An arginine on a helix, held by one aspartate from each antibody chain, was the landmark of this site. It belonged to our target, an SCP2 domain-containing protein from Heyndrickxia, and the binder facing it was an antibody Fv. All the structures and binding changes here were computed, not measured.

The target sequence was: MDSFFERLIQELDNRKHLNALFPNRPIMIKFVCDKEEWGLYISKNSCSIMKKDIGESNLEIHASKPILCHLLNGHIRLSQLVKNNELTLYGSYRLSLLLESILWLSKDYQIA

The starting Fv was: VH: QITLKESGPTLVKPTQTLTLTCTVSGFSSTLSHDHWIRQPPGKALEWLGVIFWTGDTHYNAAFMSRLTITKDNSKNQVVLTMNNMDPVDTATYYCARSLVNEDGLPYWGQGTLVTVSS VL: DIQMTQSPSSLSASVGDRVTITCKASQDIGNFLAWYQQKPGKAPKLLIYDADARETGVPDRFSGSGYGTDFTFTISSLQPEDIATYFCQQDYSIPFTFGQGTKLEIK

I'll number residues sequentially along each chain and call the binder's heavy or light. That arginine was the target's Arg94. Each mutant was built on, and compared with, the best design so far, which I'll call the reference.

We began with leucine in place of heavy Phe52, which lay against the target's Leu97, and glutamine in place of light Gly30, which had no lasting contact. Where both mutations were made, predicted affinity climbed sharply. The leucine still met Leu97, while the glutamine hydrogen-bonded to the target's Asn58 and Ser57 backbone. Those bonds may have helped, but neither mutation was tested alone. This mutant became the reference.

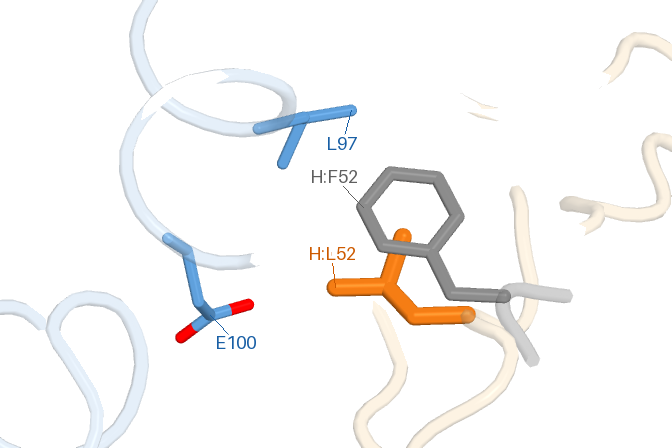
Leucine (orange) in place of heavy Phe52 (gray), with the target's Leu97 and Glu100 in blue. Only one of the repeated predictions is pictured each time, with dashes for its possible hydrogen bonds; the text counts only contacts that most of the models share.

Consider methionine in place of heavy Thr57, whose backbone hydrogen-bonded to the target's Lys83. Computed affinity was neither appreciably raised nor lowered, so the reference stayed. Methionine made no persistent contact, suggesting that the bond had contributed little.

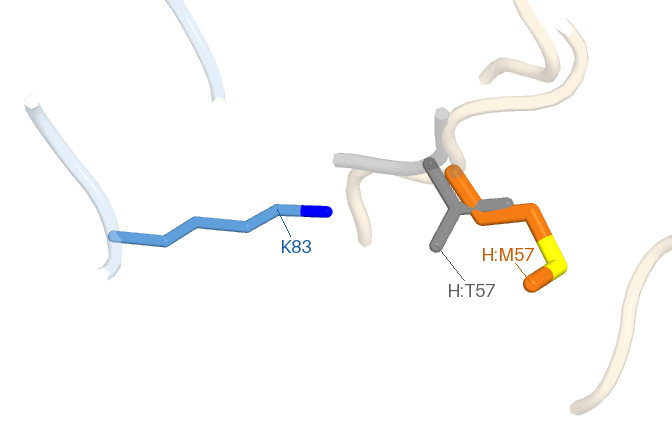
Methionine in place of heavy Thr57, with the target's Lys83.

Next came glutamate in place of heavy Thr54, which rested on the target's Arg77. This mutant underperformed the reference in predicted binding and was set aside. The Arg77 contact went, several others shifted, and the glutamate sat near the target's Glu100. Repulsion between the two acids was a likely cost.

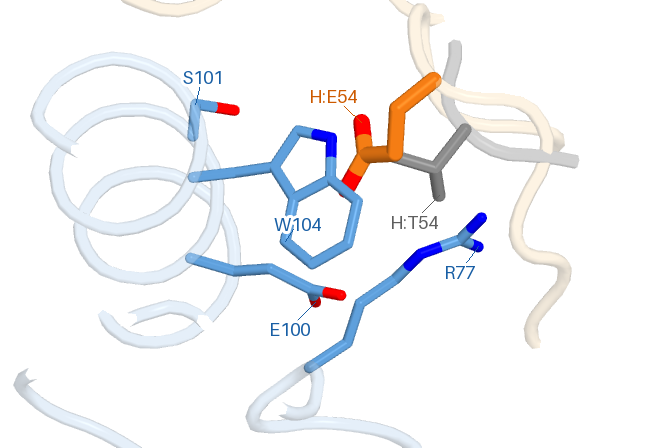
Glutamate in place of heavy Thr54, with the target's Arg77, Glu100, Ser101 and Trp104.

Light Tyr92 lay over the target's Gly91 and Ser92 and shared a backbone-to-backbone hydrogen bond with its Tyr93. Our model suggested that phenylalanine in its place hardly affected recognition, and tyrosine stayed. All those contacts survived, so the hydroxyl seemed dispensable.

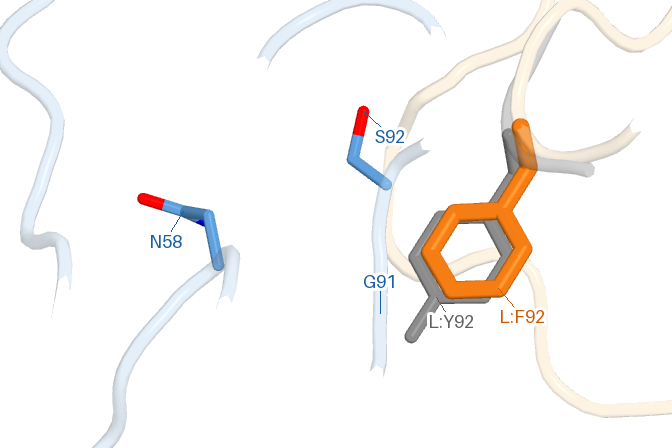
Phenylalanine in place of light Tyr92, with the target's Asn58, Gly91 and Ser92.

Then we had threonine in place of heavy Leu31, which touched the target's Leu105. This was expected to leave the antibody binding less tightly, and it was dropped. Threonine met the target's Leu21 instead, and heavy Trp53 lost contact with the target's Trp104. A shorter, more polar side chain probably filled this hydrophobic patch less well.

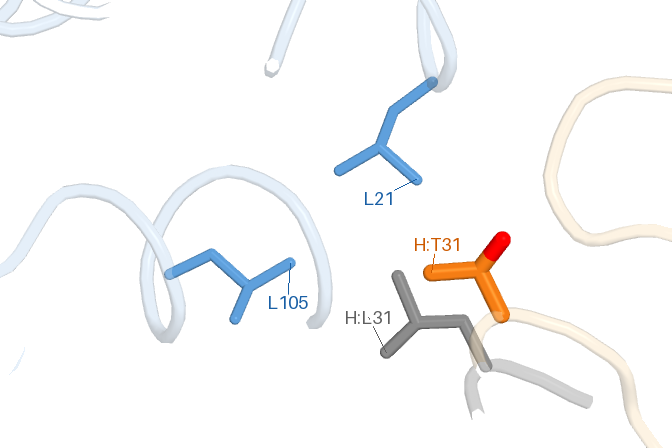
Threonine in place of heavy Leu31, with the target's Leu21 and Leu105.

Light Ile94 leaned on the target's Tyr93. Where methionine stood in its place, modelled affinity was preserved, and the reference was unchanged. Methionine reached the same tyrosine, which apparently accepted either nonpolar partner.

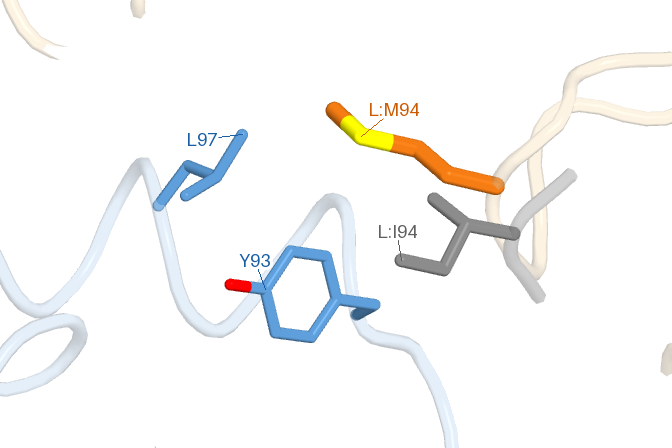
Methionine in place of light Ile94, with the target's Tyr93 and Leu97.

Now consider threonine in place of light Asp52, which formed a salt bridge with the target's Arg25. Relative to the reference, predicted affinity was lowered, so aspartate remained. Threonine found no stable partner. Light Asp50 took up a salt bridge to Arg25 while losing its backbone bond to it, a rearrangement that seemingly did not make up for the missing charge.

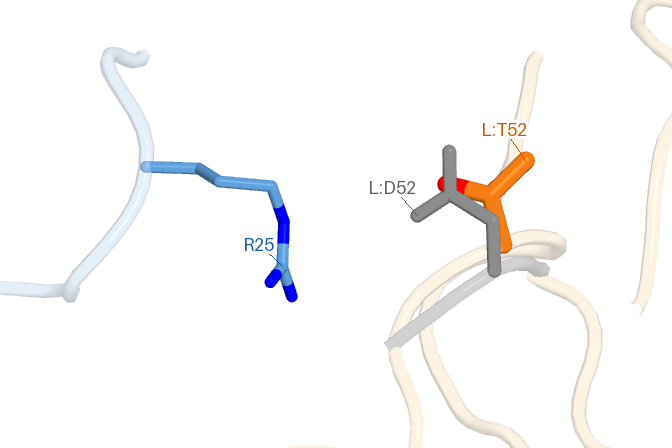
Threonine in place of light Asp52, with the target's Arg25.

The next mutant carried asparagine in place of heavy Asp56. The aspartate formed a salt bridge with the target's Arg77 and both touched and hydrogen-bonded to its Ser79, although it also sat near the target's Glu100. In the calculations, this mutant bound far more weakly than the reference and was discarded. Asparagine kept the Ser79 bond but lost the salt bridge, and heavy Thr57 let go of the target's Lys83. Since the two side chains are so alike in shape, charge was the likely difference.

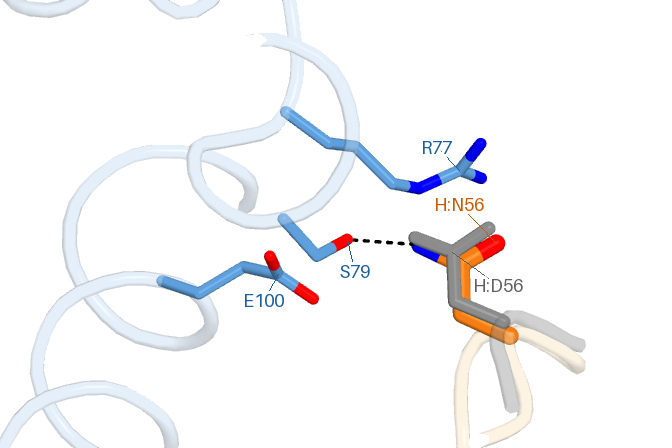
Asparagine in place of heavy Asp56, with the target's Arg77, Ser79 and Glu100.

Nearby, heavy His58 touched the target's Ser79 and Tyr93 and hydrogen-bonded to the latter. Our model suggested that aspartate in its place greatly enhanced recognition, and this became the reference. Aspartate kept both the packing and the bond with Tyr93 but added no contact that would explain the gain. Perhaps its charge suited a surface bearing the target's Arg77 and Lys83.

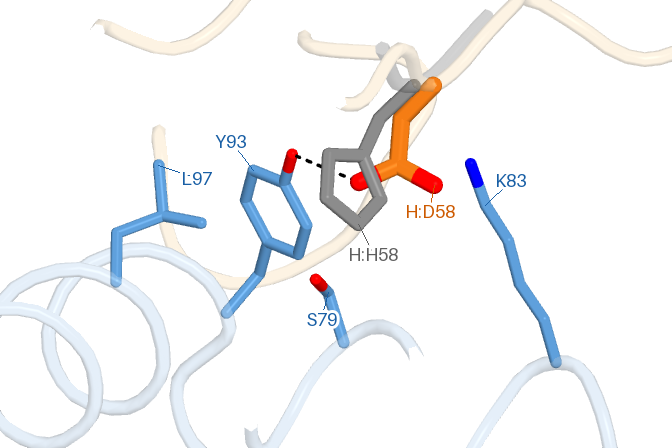
Aspartate in place of heavy His58, with the target's Ser79, Lys83, Tyr93 and Leu97.

Two mutations then came together: phenylalanine in place of heavy Trp53 and glutamate in place of light Phe32. On the target, the tryptophan hydrogen-bonded to Ser101 and lay against Trp104 and Leu105, while light Phe32 covered Ser92, Arg94 and Leu95. The pair was predicted to leave binding about as tight, and neither was kept.

The new phenylalanine lost the hydrogen bond but touched the target's Glu100, Ser101, Trp104 and Leu105. The glutamate gave up the target's Leu95, gaining a hydrogen bond to Ser92 and a salt bridge to Arg94. Each swap may have been neutral, or their effects may have cancelled.

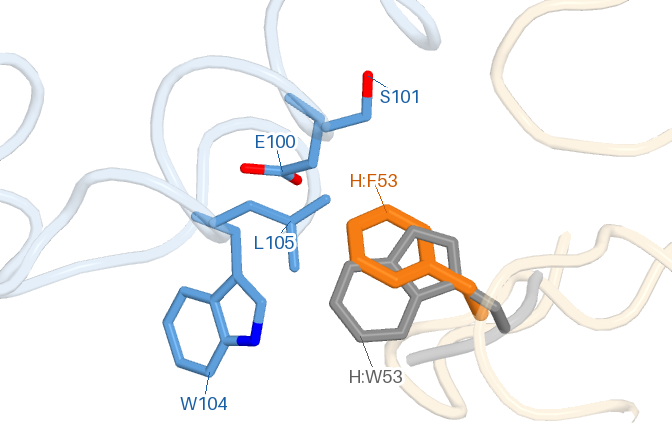
Phenylalanine in place of heavy Trp53, with the target's Glu100, Ser101, Trp104 and Leu105.

Phenylalanine in place of light Tyr92 came up again on the newer reference, where the tyrosine still met the target's Gly91, Ser92 and Tyr93 backbone. With this mutation made, predicted affinity held level, and tyrosine again stayed. The local contacts were the same. Elsewhere, heavy Asp58 gained a salt bridge to the target's Lys83 and light Gln30 lost its bond to the target's Ser57, with no evident net effect.

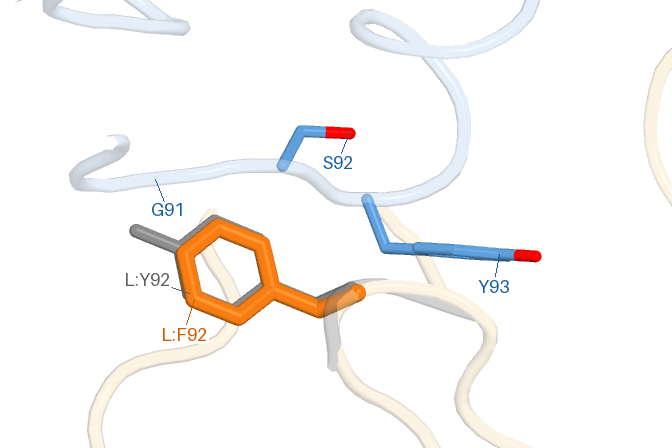
Phenylalanine in place of light Tyr92, with the target's Gly91, Ser92 and Tyr93.

Take tyrosine in place of light Asp91, which pressed against the target's Arg94 in a salt bridge. Computed affinity was essentially unmoved, and the reference stood. Tyrosine still lay against Arg94, but that salt bridge went, as did one from light Asp50. New bonds to the arginine from the backbones of heavy Val100 and heavy Glu102 may have compensated.

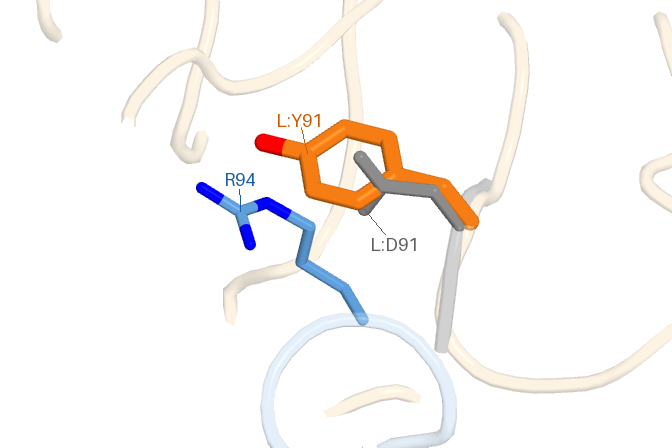
Tyrosine in place of light Asp91, with the target's Arg94.

Another mutant carried asparagine in place of heavy Leu52, which touched the target's Leu97. It roughly matched the reference in predicted binding and was not carried forward. Asparagine hydrogen-bonded to the target's Glu100 instead, plausibly an even trade of a nonpolar contact for a polar one.

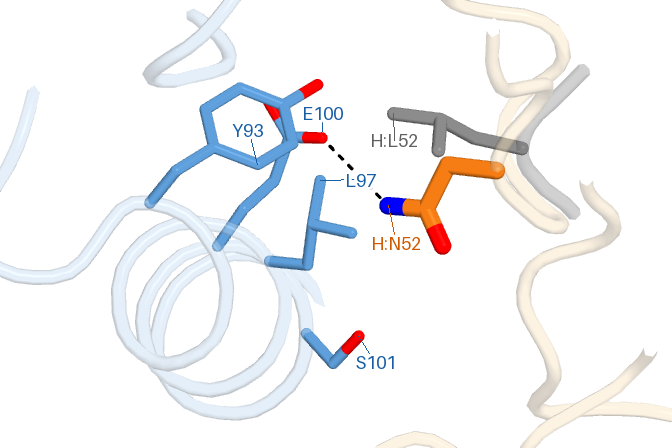
Asparagine in place of heavy Leu52, with the target's Tyr93, Leu97, Glu100 and Ser101.

We returned to heavy Trp53, still bonded to the target's Ser101 and resting on its Trp104 and Leu105. Our model suggested that threonine in its place hindered recognition, so tryptophan stayed. Of those partners, threonine kept only Trp104. Given the wider contacts phenylalanine had made, a large ring seemed better able to span this stretch of helix.

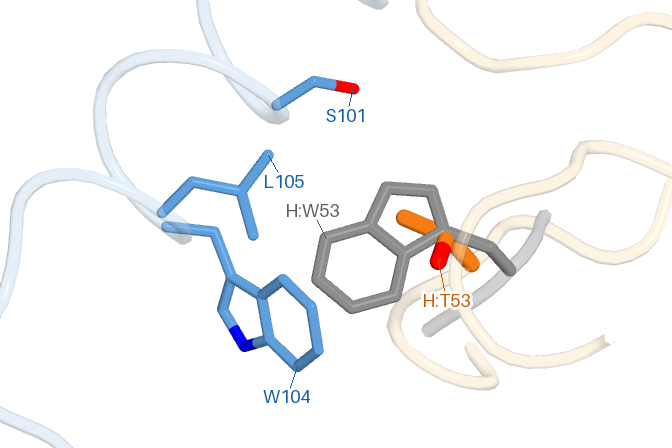
Threonine in place of heavy Trp53, with the target's Ser101, Trp104 and Leu105.

Then came glycine in place of heavy Asp103, which lay against the target's Arg94 and formed a salt bridge with it. By prediction, this left the antibody binding more tightly, and the mutant became the reference. Glycine only grazed Arg94, which kept its salt bridges to light Asp50 and light Asp91. Among other shifts, heavy Leu31 reached the target's Leu21, and heavy Thr30 replaced heavy Asn101 in bonding to the target's Ala20 backbone. The contacts gave no clear explanation, though glycine may have relaxed the loop or eased crowding among the acids.

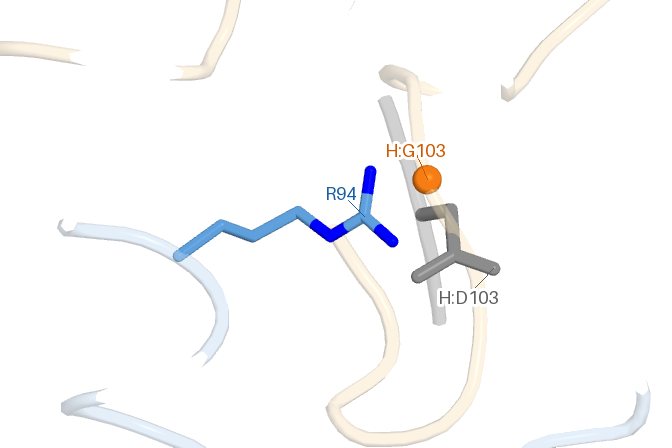
Glycine in place of heavy Asp103, with the target's Arg94.

Light Tyr92 still covered the target's Gly91 and Ser92 and bonded to its Tyr93 backbone. Where leucine took its place, modelled affinity was preserved, and the reference remained. Leucine made the same contacts, so, as with phenylalanine, the backbone bond and some bulk appeared sufficient.

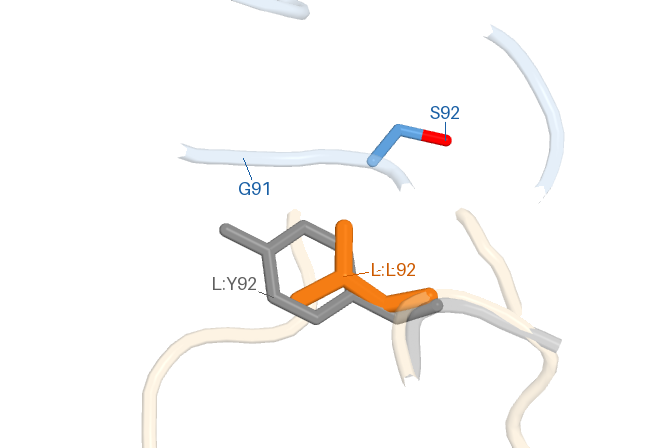
Leucine in place of light Tyr92, with the target's Gly91 and Ser92.

The best design overall thus carried leucine in place of heavy Phe52, aspartate in place of heavy His58, glycine in place of heavy Asp103 and glutamine in place of light Gly30. It was predicted to bind far better than the start, and its interface was modelled with confidence.

Its sequence was: VH: QITLKESGPTLVKPTQTLTLTCTVSGFSSTLSHDHWIRQPPGKALEWLGVILWTGDTDYNAAFMSRLTITKDNSKNQVVLTMNNMDPVDTATYYCARSLVNEGGLPYWGQGTLVTVSS VL: DIQMTQSPSSLSASVGDRVTITCKASQDIQNFLAWYQQKPGKAPKLLIYDADARETGVPDRFSGSGYGTDFTFTISSLQPEDIATYFCQQDYSIPFTFGQGTKLEIK

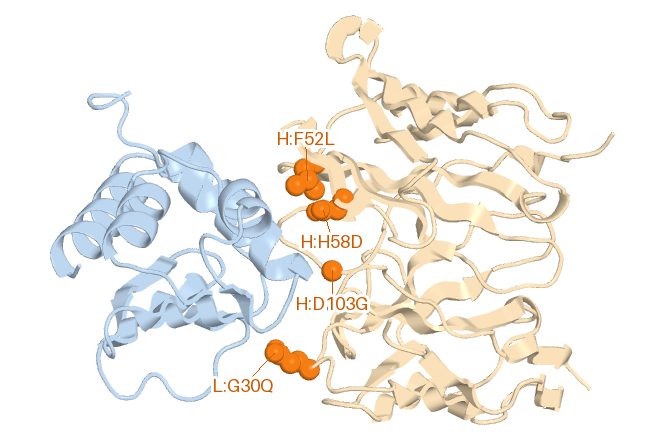
The whole final complex, with the target pale blue, the binder pale orange and the side chains that differ from the start as orange spheres.

So what did this target want? The predictions favored well-placed acids: aspartate at heavy 56 for the target's Arg77, at heavy 58 beside its Tyr93, and at light 52 for its Arg25. They favored hydrophobic bulk over the target's Leu21, Trp104 and Leu105, supplied by leucine at heavy 31 and a large aromatic at heavy 53. They also favored glutamine at light 30, reaching the target's Asn58, though its credit was shared with leucine at heavy 52. There was latitude at heavy 52 and 57 and at light 91, 92 and 94.

The things to avoid, by these predictions, were an acid at heavy 54 near the target's Glu100, a small polar residue at heavy 31 or 53, and loss of charge at heavy 56 or light 52. As for the target's Arg94, it already had acidic partners on the light chain, and at heavy 103 the predictions favored glycine over another aspartate.